Engineer: The site on this DNA-binding protein mixes basic and acidic side chains with small hydrophobic patches, so an antibody Fv has to cover the nonpolar surface while accommodating both kinds of charge.

The target is MNKNDANMKKWMEENIIRGMDAHKITGQSRTAFVSSCNRGIIKPFVTLNLNSESTKPTHLYLKRDLLAYKDHLEQKKKK

The starting Fv is VH: EVQLVQSGAEVKKPGESLKISCKGSGYDFTLYSIGWVRQMPGKGLEWMGIIDPFYDLIRYSPSFQGQVTISADKSISTAYLQWSSLKASDTAMYYCARSTRFNQAMEFWGQGTLVTVSS VL: DIQMTQSPSSLSASVGDRVTITCRASQSIRRDLNWYQQKPGKAPKLLIYAADNLESGVPSRFSGSGSGTDFTLTISSLQPEDFATYYCQQAYNYPLTFGQGTKVEVK

Here is the predicted structure of the unmutated complex.
Amino acid sequence: MNKNDANMKKWMEENIIRGMDAHKITGQSRTAFVSSCNRGIIKPFVTLNLNSESTKPTHLYLKRDLLAYKDHLEQKKKK
Amino acid sequence: EVQLVQSGAEVKKPGESLKISCKGSGYDFTLYSIGWVRQMPGKGLEWMGIIDPFYDLIRYSPSFQGQVTISADKSISTAYLQWSSLKASDTAMYYCARSTRFNQAMEFWGQGTLVTVSS
Amino acid sequence: DIQMTQSPSSLSASVGDRVTITCRASQSIRRDLNWYQQKPGKAPKLLIYAADNLESGVPSRFSGSGSGTDFTLTISSLQPEDFATYYCQQAYNYPLTFGQGTKVEVK
């Protein structure tokens, strides 16, 4: 693995969150997070659809985006 | 309390340079993007561009690419909009706005900086 | 670039009227449409994000609907403070773009 690939791998391991884990970062229940996604409030960072026969694409989230949404939700609770 | 405070109004002549600022407070400046919006007198809103201060990633509207410079200094939670040579057609109100990457909504706005360019 | 066209460009209405403003995108933007209100001399204020989500502190008389290319902002019963200019903005692709605005005036 060359140095650029190793750096990218490390960055991805630290910053990419799979869809099933995203609610843990936002501090929401799984159901609440899914609702946020269905309403178009939260967007994935990357969407993978390597198997075009599947109707369920794989969504990957950027940790910073999920932390920003958590911060947004906490600001709304204070108000 | 989230606030975006912009630098004061400017009166300039054509050919002069200008750098206006937008200081964010009450939140983690690096978690959000700052967008710039122009409103010419009596006209609508025009998106100029956006900066993600964490990555120092900048995107310009094609209409403004090469016309202005967007930058940020995250150590002081401040974004900037800069001209190297102002034109009379740059006379406008300029807003900064905090946006989220997840829906690109501009939920908090600065008060605006009026820039007047005339001879 | 995605062009956003608002209709009408202006309208006259009375307090209590139901006001409907439409916004059309030049291509599908799914649900990635935001609405703003701007009063003279003031910065814009976010009303609705992601087509139909009401921003915190915005009165419930405001609602949004639509997906794809056609979107609607509705004010169920116009109040005196609602006379303003309204903008839609697509959030689907860069460059982000606004509609030309709809001015809501006293009849």

Analyst: All structures and binding outcomes here are computational estimates, not measurements. H: and L: mark the antibody's heavy and light chains, target residues have no prefix, and numbering is sequential along each chain. Each candidate is built on and compared with the reference, the best design so far.

Engineer: What do H:T30I, H:Y55R and L:N53F do together?

Analyst: Predicted affinity decreases. In the reference, the H:T30 backbone hydrogen-bonds to R64, H:Y55 lies against W11 and R64, and L:N53 hydrogen-bonds to R39. Arginine beside R64 may be repelled, but the candidate cannot be placed reliably, and no edit is isolated.

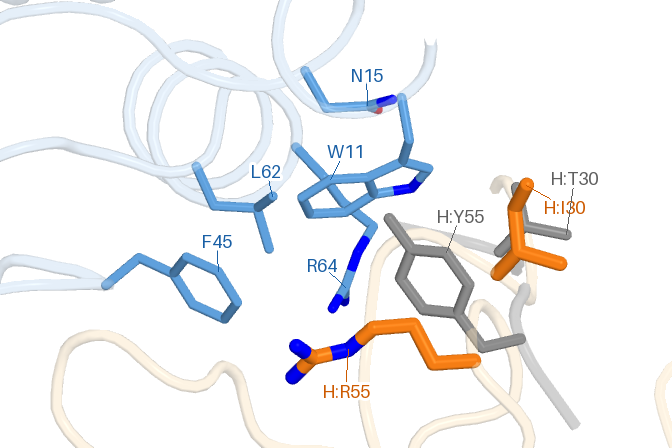
H:Y55R and H:T30I near W11 and R64, with old side chains gray, new ones orange and target residues blue. Here and below, any dashes link polar atoms that lie close in one sampled model; the text follows the consensus of the predictions, so the two can differ.

Engineer: And L:R31Y?

Analyst: Computed binding goes down. This CDR-L1 arginine rests against R39 and hydrogen-bonds to its backbone. A rigid tyrosine may miss that bond, though its position is uncertain.

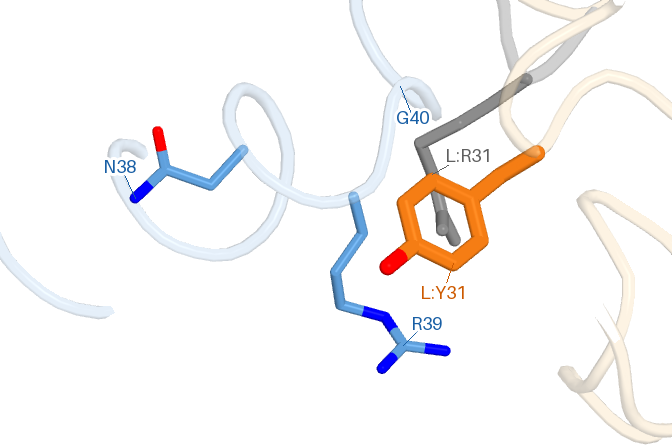
L:R31Y beside N38, R39 and G40.

Engineer: How about H:R101E, L:R31G and L:Y49S?

Analyst: That candidate is inferior by the score, with no dependable pose. The edits remove side chains that pair with D65, bond to R39 and cover I41, respectively, and any of those losses could matter.

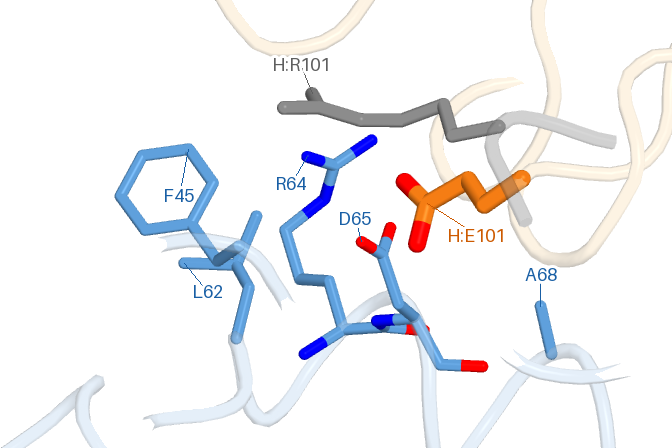
H:R101E laid onto the reference pose near R64 and D65.

Engineer: What about H:R101E alone?

Analyst: It is predicted to weaken binding. The CDR-H3 arginine forms a salt bridge with D65 but sits near the positive R64. Glutamate may just trade one repulsion for another, although its geometry is unresolved.

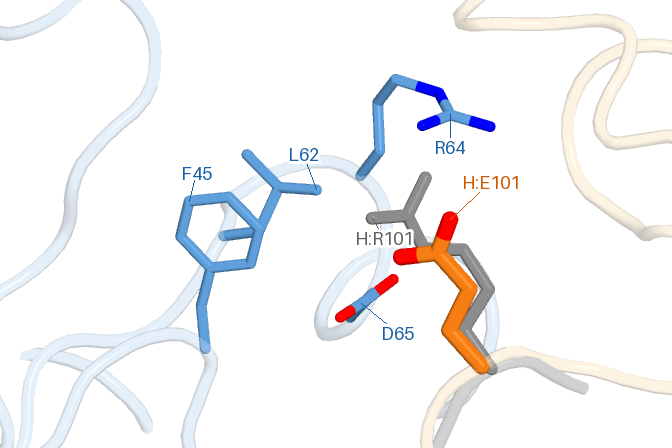
H:R101E overlaid on the reference pose beside L62, R64 and D65.

Engineer: What happens with H:F54W, H:S99I and H:R101T?

Analyst: Predicted affinity increases greatly, and this becomes the reference. Neutral H:T101 hydrogen-bonds to both R64 and D65, plausibly relieving the charge conflict. H:W54 lies against R64 as phenylalanine does, and position 99 still lacks steady contact. H:L31 gains contact with D71, H:Y32 bonds to the H72 backbone and H:Y55 to N15, while H:T30 loses its R64 bond. The credit belongs to the combination.

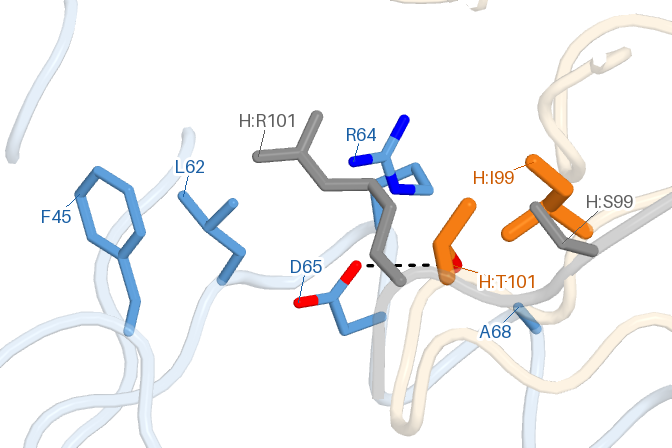
H:R101T and H:S99I with R64, D65 and A68.

Engineer: Does H:Y55F change anything?

Analyst: Computed binding is about the same, so the reference keeps tyrosine. The N15 hydrogen bond disappears, but the CDR-H2 ring still meets W11, L62 and R64, suggesting that the hydroxyl is dispensable.

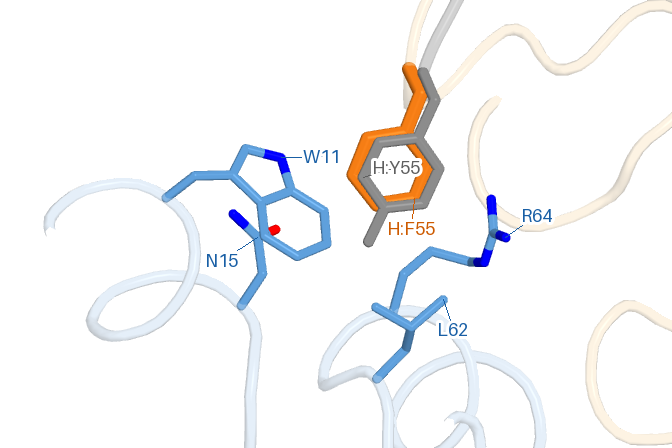
H:Y55F among W11, N15, L62 and R64.

Engineer: And H:W54F together with H:Y55F?

Analyst: The pair comes out far behind in the prediction. H:F54 still touches R64, but H:F55 exchanges R64 for F45, H:L31 exchanges D71 for R64, and H:Y32 loses its bonds to the target backbone. Since H:Y55F alone is neutral, the larger tryptophan at 54 probably matters, perhaps by seating the neighbouring loop.

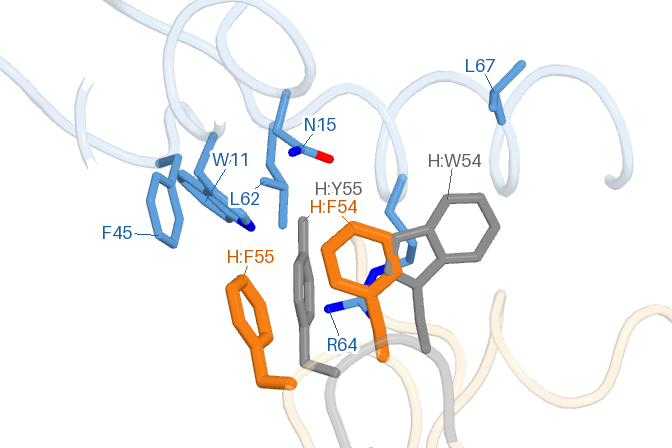
H:W54F and H:Y55F near W11, F45, L62 and R64.

Engineer: What of H:Y32H, H:Y55W and H:R98K?

Analyst: Predicted affinity decreases sharply. H:Y32 bonds to D71 and the backbone of A68 and H72, which a shorter histidine may not reach. H:Y55 sits against W11 and H:R98 only grazes Q75, but without a trustworthy pose the cause stays open.

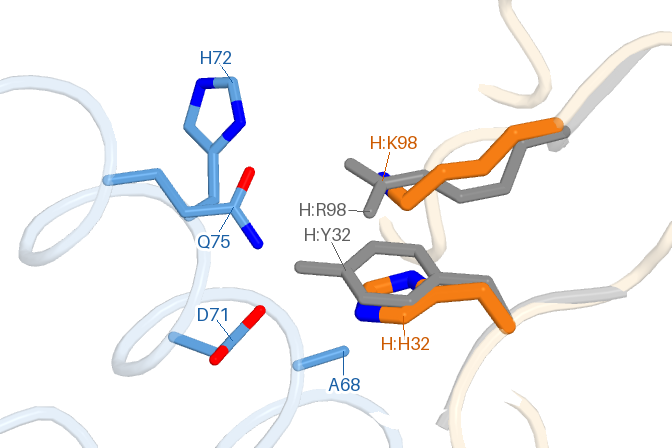
H:Y32H and H:R98K laid onto the reference pose near D71, H72 and Q75.

Engineer: How does H:L31K fare?

Analyst: It is far inferior by the score. This CDR-H1 leucine nestles against L67, A68 and D71. Lysine has no reliable placement, and its charge probably suits this largely nonpolar patch poorly despite the nearby acid.

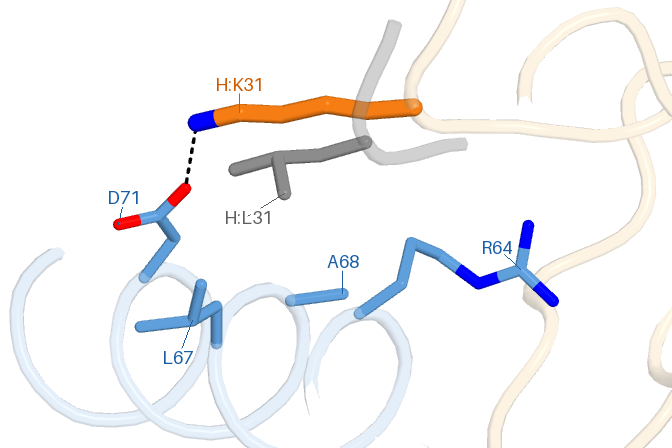
H:L31K beside L67, A68 and D71.

Engineer: And H:Y32F?

Analyst: Computed binding goes down. The ring stays against A68 but loses its hydrogen bonds, and H:Q104 loses its bond to K43. This hydroxyl appears to do real work.

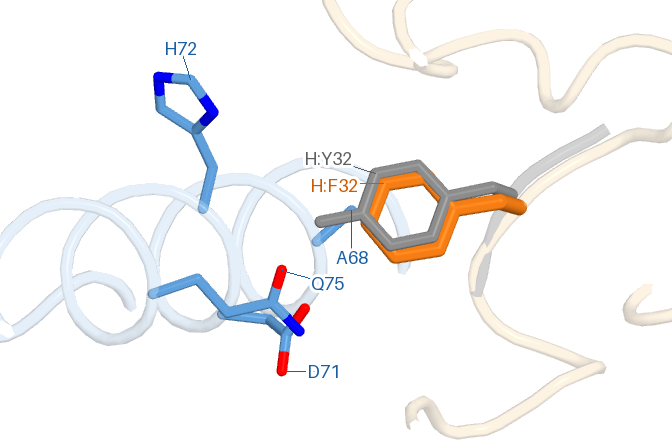
H:Y32F with A68, D71, H72 and Q75.

Engineer: What does H:T101E do?

Analyst: It is predicted to weaken binding greatly, and the pose becomes uncertain. Threonine bonds to both R64 and D65, whereas a longer, negative side chain would presumably be repelled by D65, consistent with H:R101E.

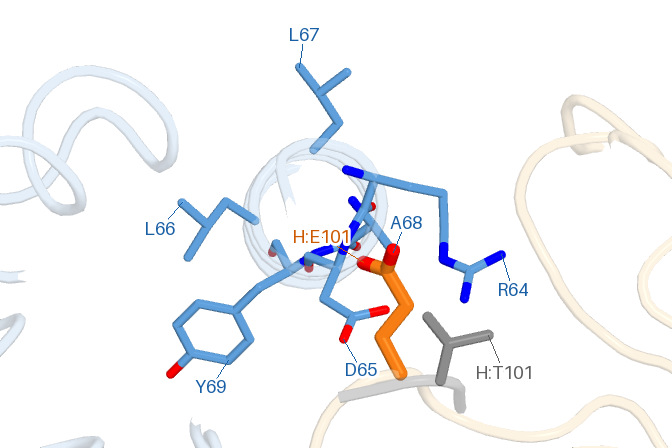
H:T101E overlaid on the reference pose near R64, D65 and A68.

Engineer: How about H:Y27Q?

Analyst: It comes out behind in the prediction. Tyrosine only brushes Q75, and glutamine brushes D71 and Q75. However, H:L31 and H:Y32 lose their packing against A68, and H:N103 its bond to the I41 backbone, so the ring may support the interface indirectly.

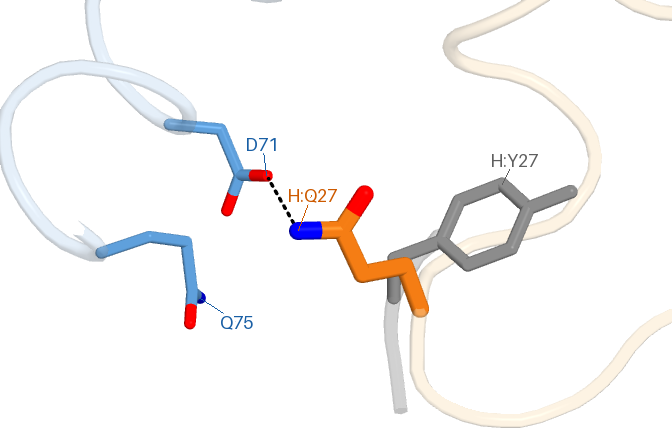
H:Y27Q near D71 and Q75.

Engineer: And H:E107Q with L:D32S?

Analyst: Computed binding goes down steeply, leaving no clear pose. In the reference, H:E107 hydrogen-bonds to H72 and L:D32 forms a salt bridge with K43. Losing that charge pair is a plausible cost, but the edits are not separated.

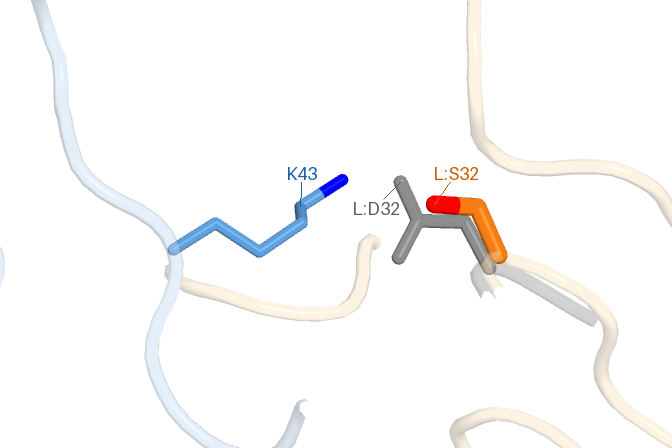
L:D32S laid onto the reference pose beside K43.

Engineer: What about H:W54Q, H:Y55I and L:N53Q?

Analyst: Predicted affinity decreases by a wide margin. The edits remove the rings around R64 and lengthen the amide that bonds to R39. Either could spoil the fit, though the new contacts cannot be assigned.

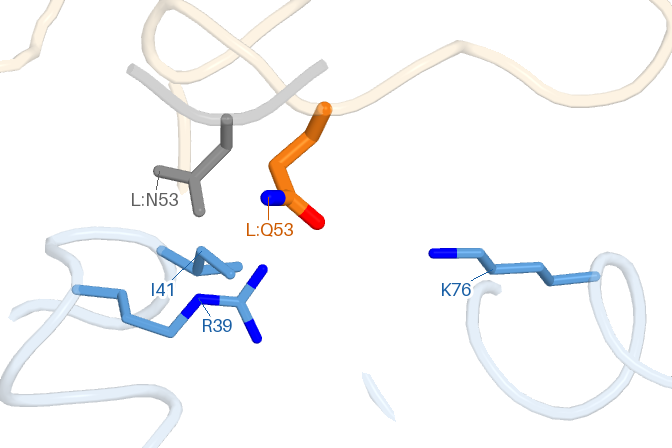
L:N53Q with R39, I41 and K76.

Engineer: How do H:F108L and L:Y49F fare?

Analyst: This candidate is superior by the score and becomes the reference. Framework residue L:F49 still covers I41, while H:L108 gives up a faint touch on Q75. H:Y32 gains a bond to Q75 but loses packing against A68, and H:E107 now rests against H72 without hydrogen-bonding. Phenylalanine may suit nonpolar I41 better, but neither edit is isolated.

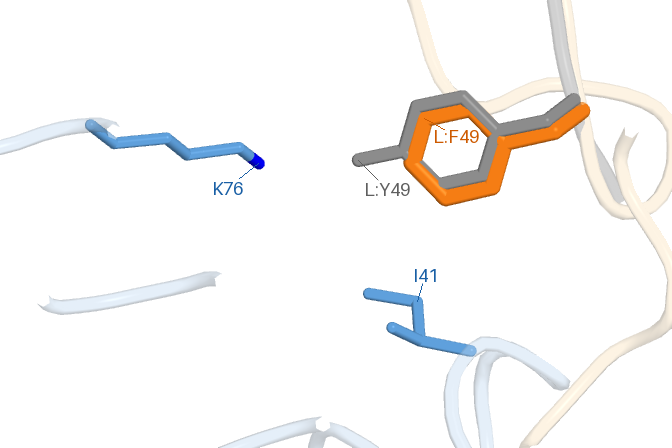
L:Y49F near I41 and K76.

Engineer: And H:Y32L?

Analyst: It falls far behind in the prediction. Tyrosine bonds to D71, Q75 and the H72 backbone, whereas leucine merely skims A68. H:R98 also loses its Q75 bond, and H:E107 its H72 contact. The position seems to need both reach and a polar tip.

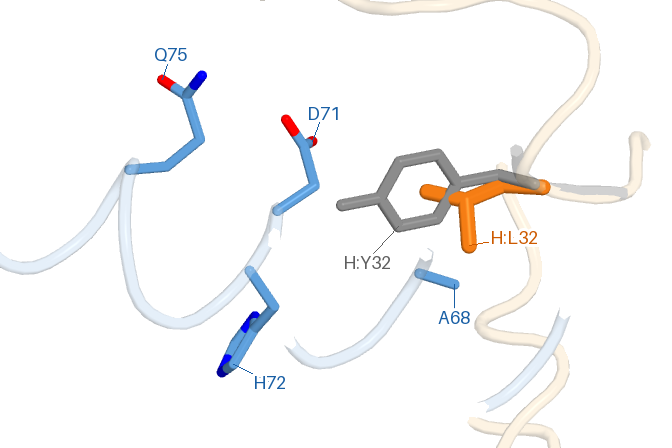
H:Y32L beside A68, D71, H72 and Q75.

Engineer: What does H:E107D do?

Analyst: It is predicted to strengthen binding and is carried forward. The shorter acid only grazes H72, where glutamate lies against it. Elsewhere, L:D52 gains a salt bridge with R39 and L:N53 settles against that arginine, while H:Y55 loses its N15 bond. The local contact does not explain the gain, which may reflect a small shift of the Fv.

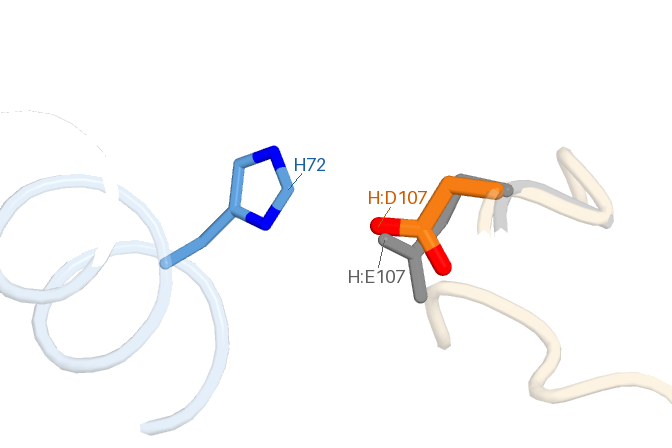
H:E107D beside H72.

Engineer: Which design is best overall?

Analyst: The one carrying H:F54W, H:S99I, H:R101T, H:E107D, H:F108L and L:Y49F. Its predicted affinity is far above that of the start, and its interface is confidently modelled.

Its sequence is VH: EVQLVQSGAEVKKPGESLKISCKGSGYDFTLYSIGWVRQMPGKGLEWMGIIDPWYDLIRYSPSFQGQVTISADKSISTAYLQWSSLKASDTAMYYCARITTFNQAMDLWGQGTLVTVSS VL: DIQMTQSPSSLSASVGDRVTITCRASQSIRRDLNWYQQKPGKAPKLLIFAADNLESGVPSRFSGSGSGTDFTLTISSLQPEDFATYYCQQAYNYPLTFGQGTKVEVK

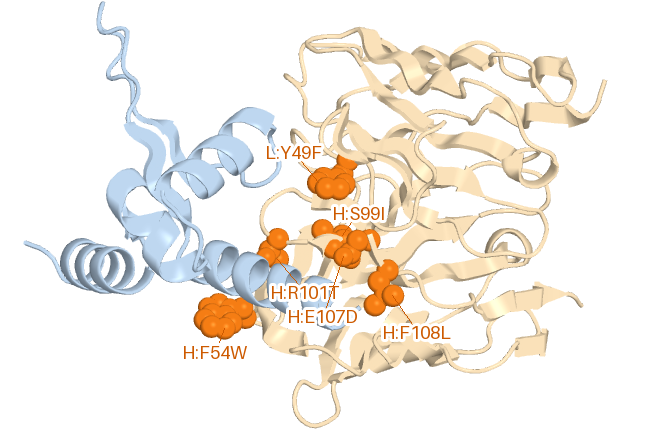
The whole final complex, with the target pale blue, the binder pale orange and side chains that differ from the start as orange spheres.

Engineer: So what does this target want from a binder?

Analyst: Around R64 and D65, the predictions favor a small, neutral hydrogen-bonding residue, H:T101, alongside the large ring of H:W54 and the salt bridge from H:D52. At H:55, either tyrosine or phenylalanine covers W11 and L62. Along the helix from L67 to Q75, they favor hydrophobic H:L31 and the hydroxyl-bearing ring of H:Y32, apparently supported by H:Y27, and aspartate over glutamate at H:107.

The favored design also sets H:F102 against I42 and Y69, L:F49 against I41, acidic L:D32 against K43, and L:R31, L:D52 and L:N53 around R39, though of these only L:R31 is varied alone. The predictions argue against glutamate at H:101, lysine at H:31, tyrosine at L:31, a smaller ring at H:54 and removing the hydroxyl at H:32.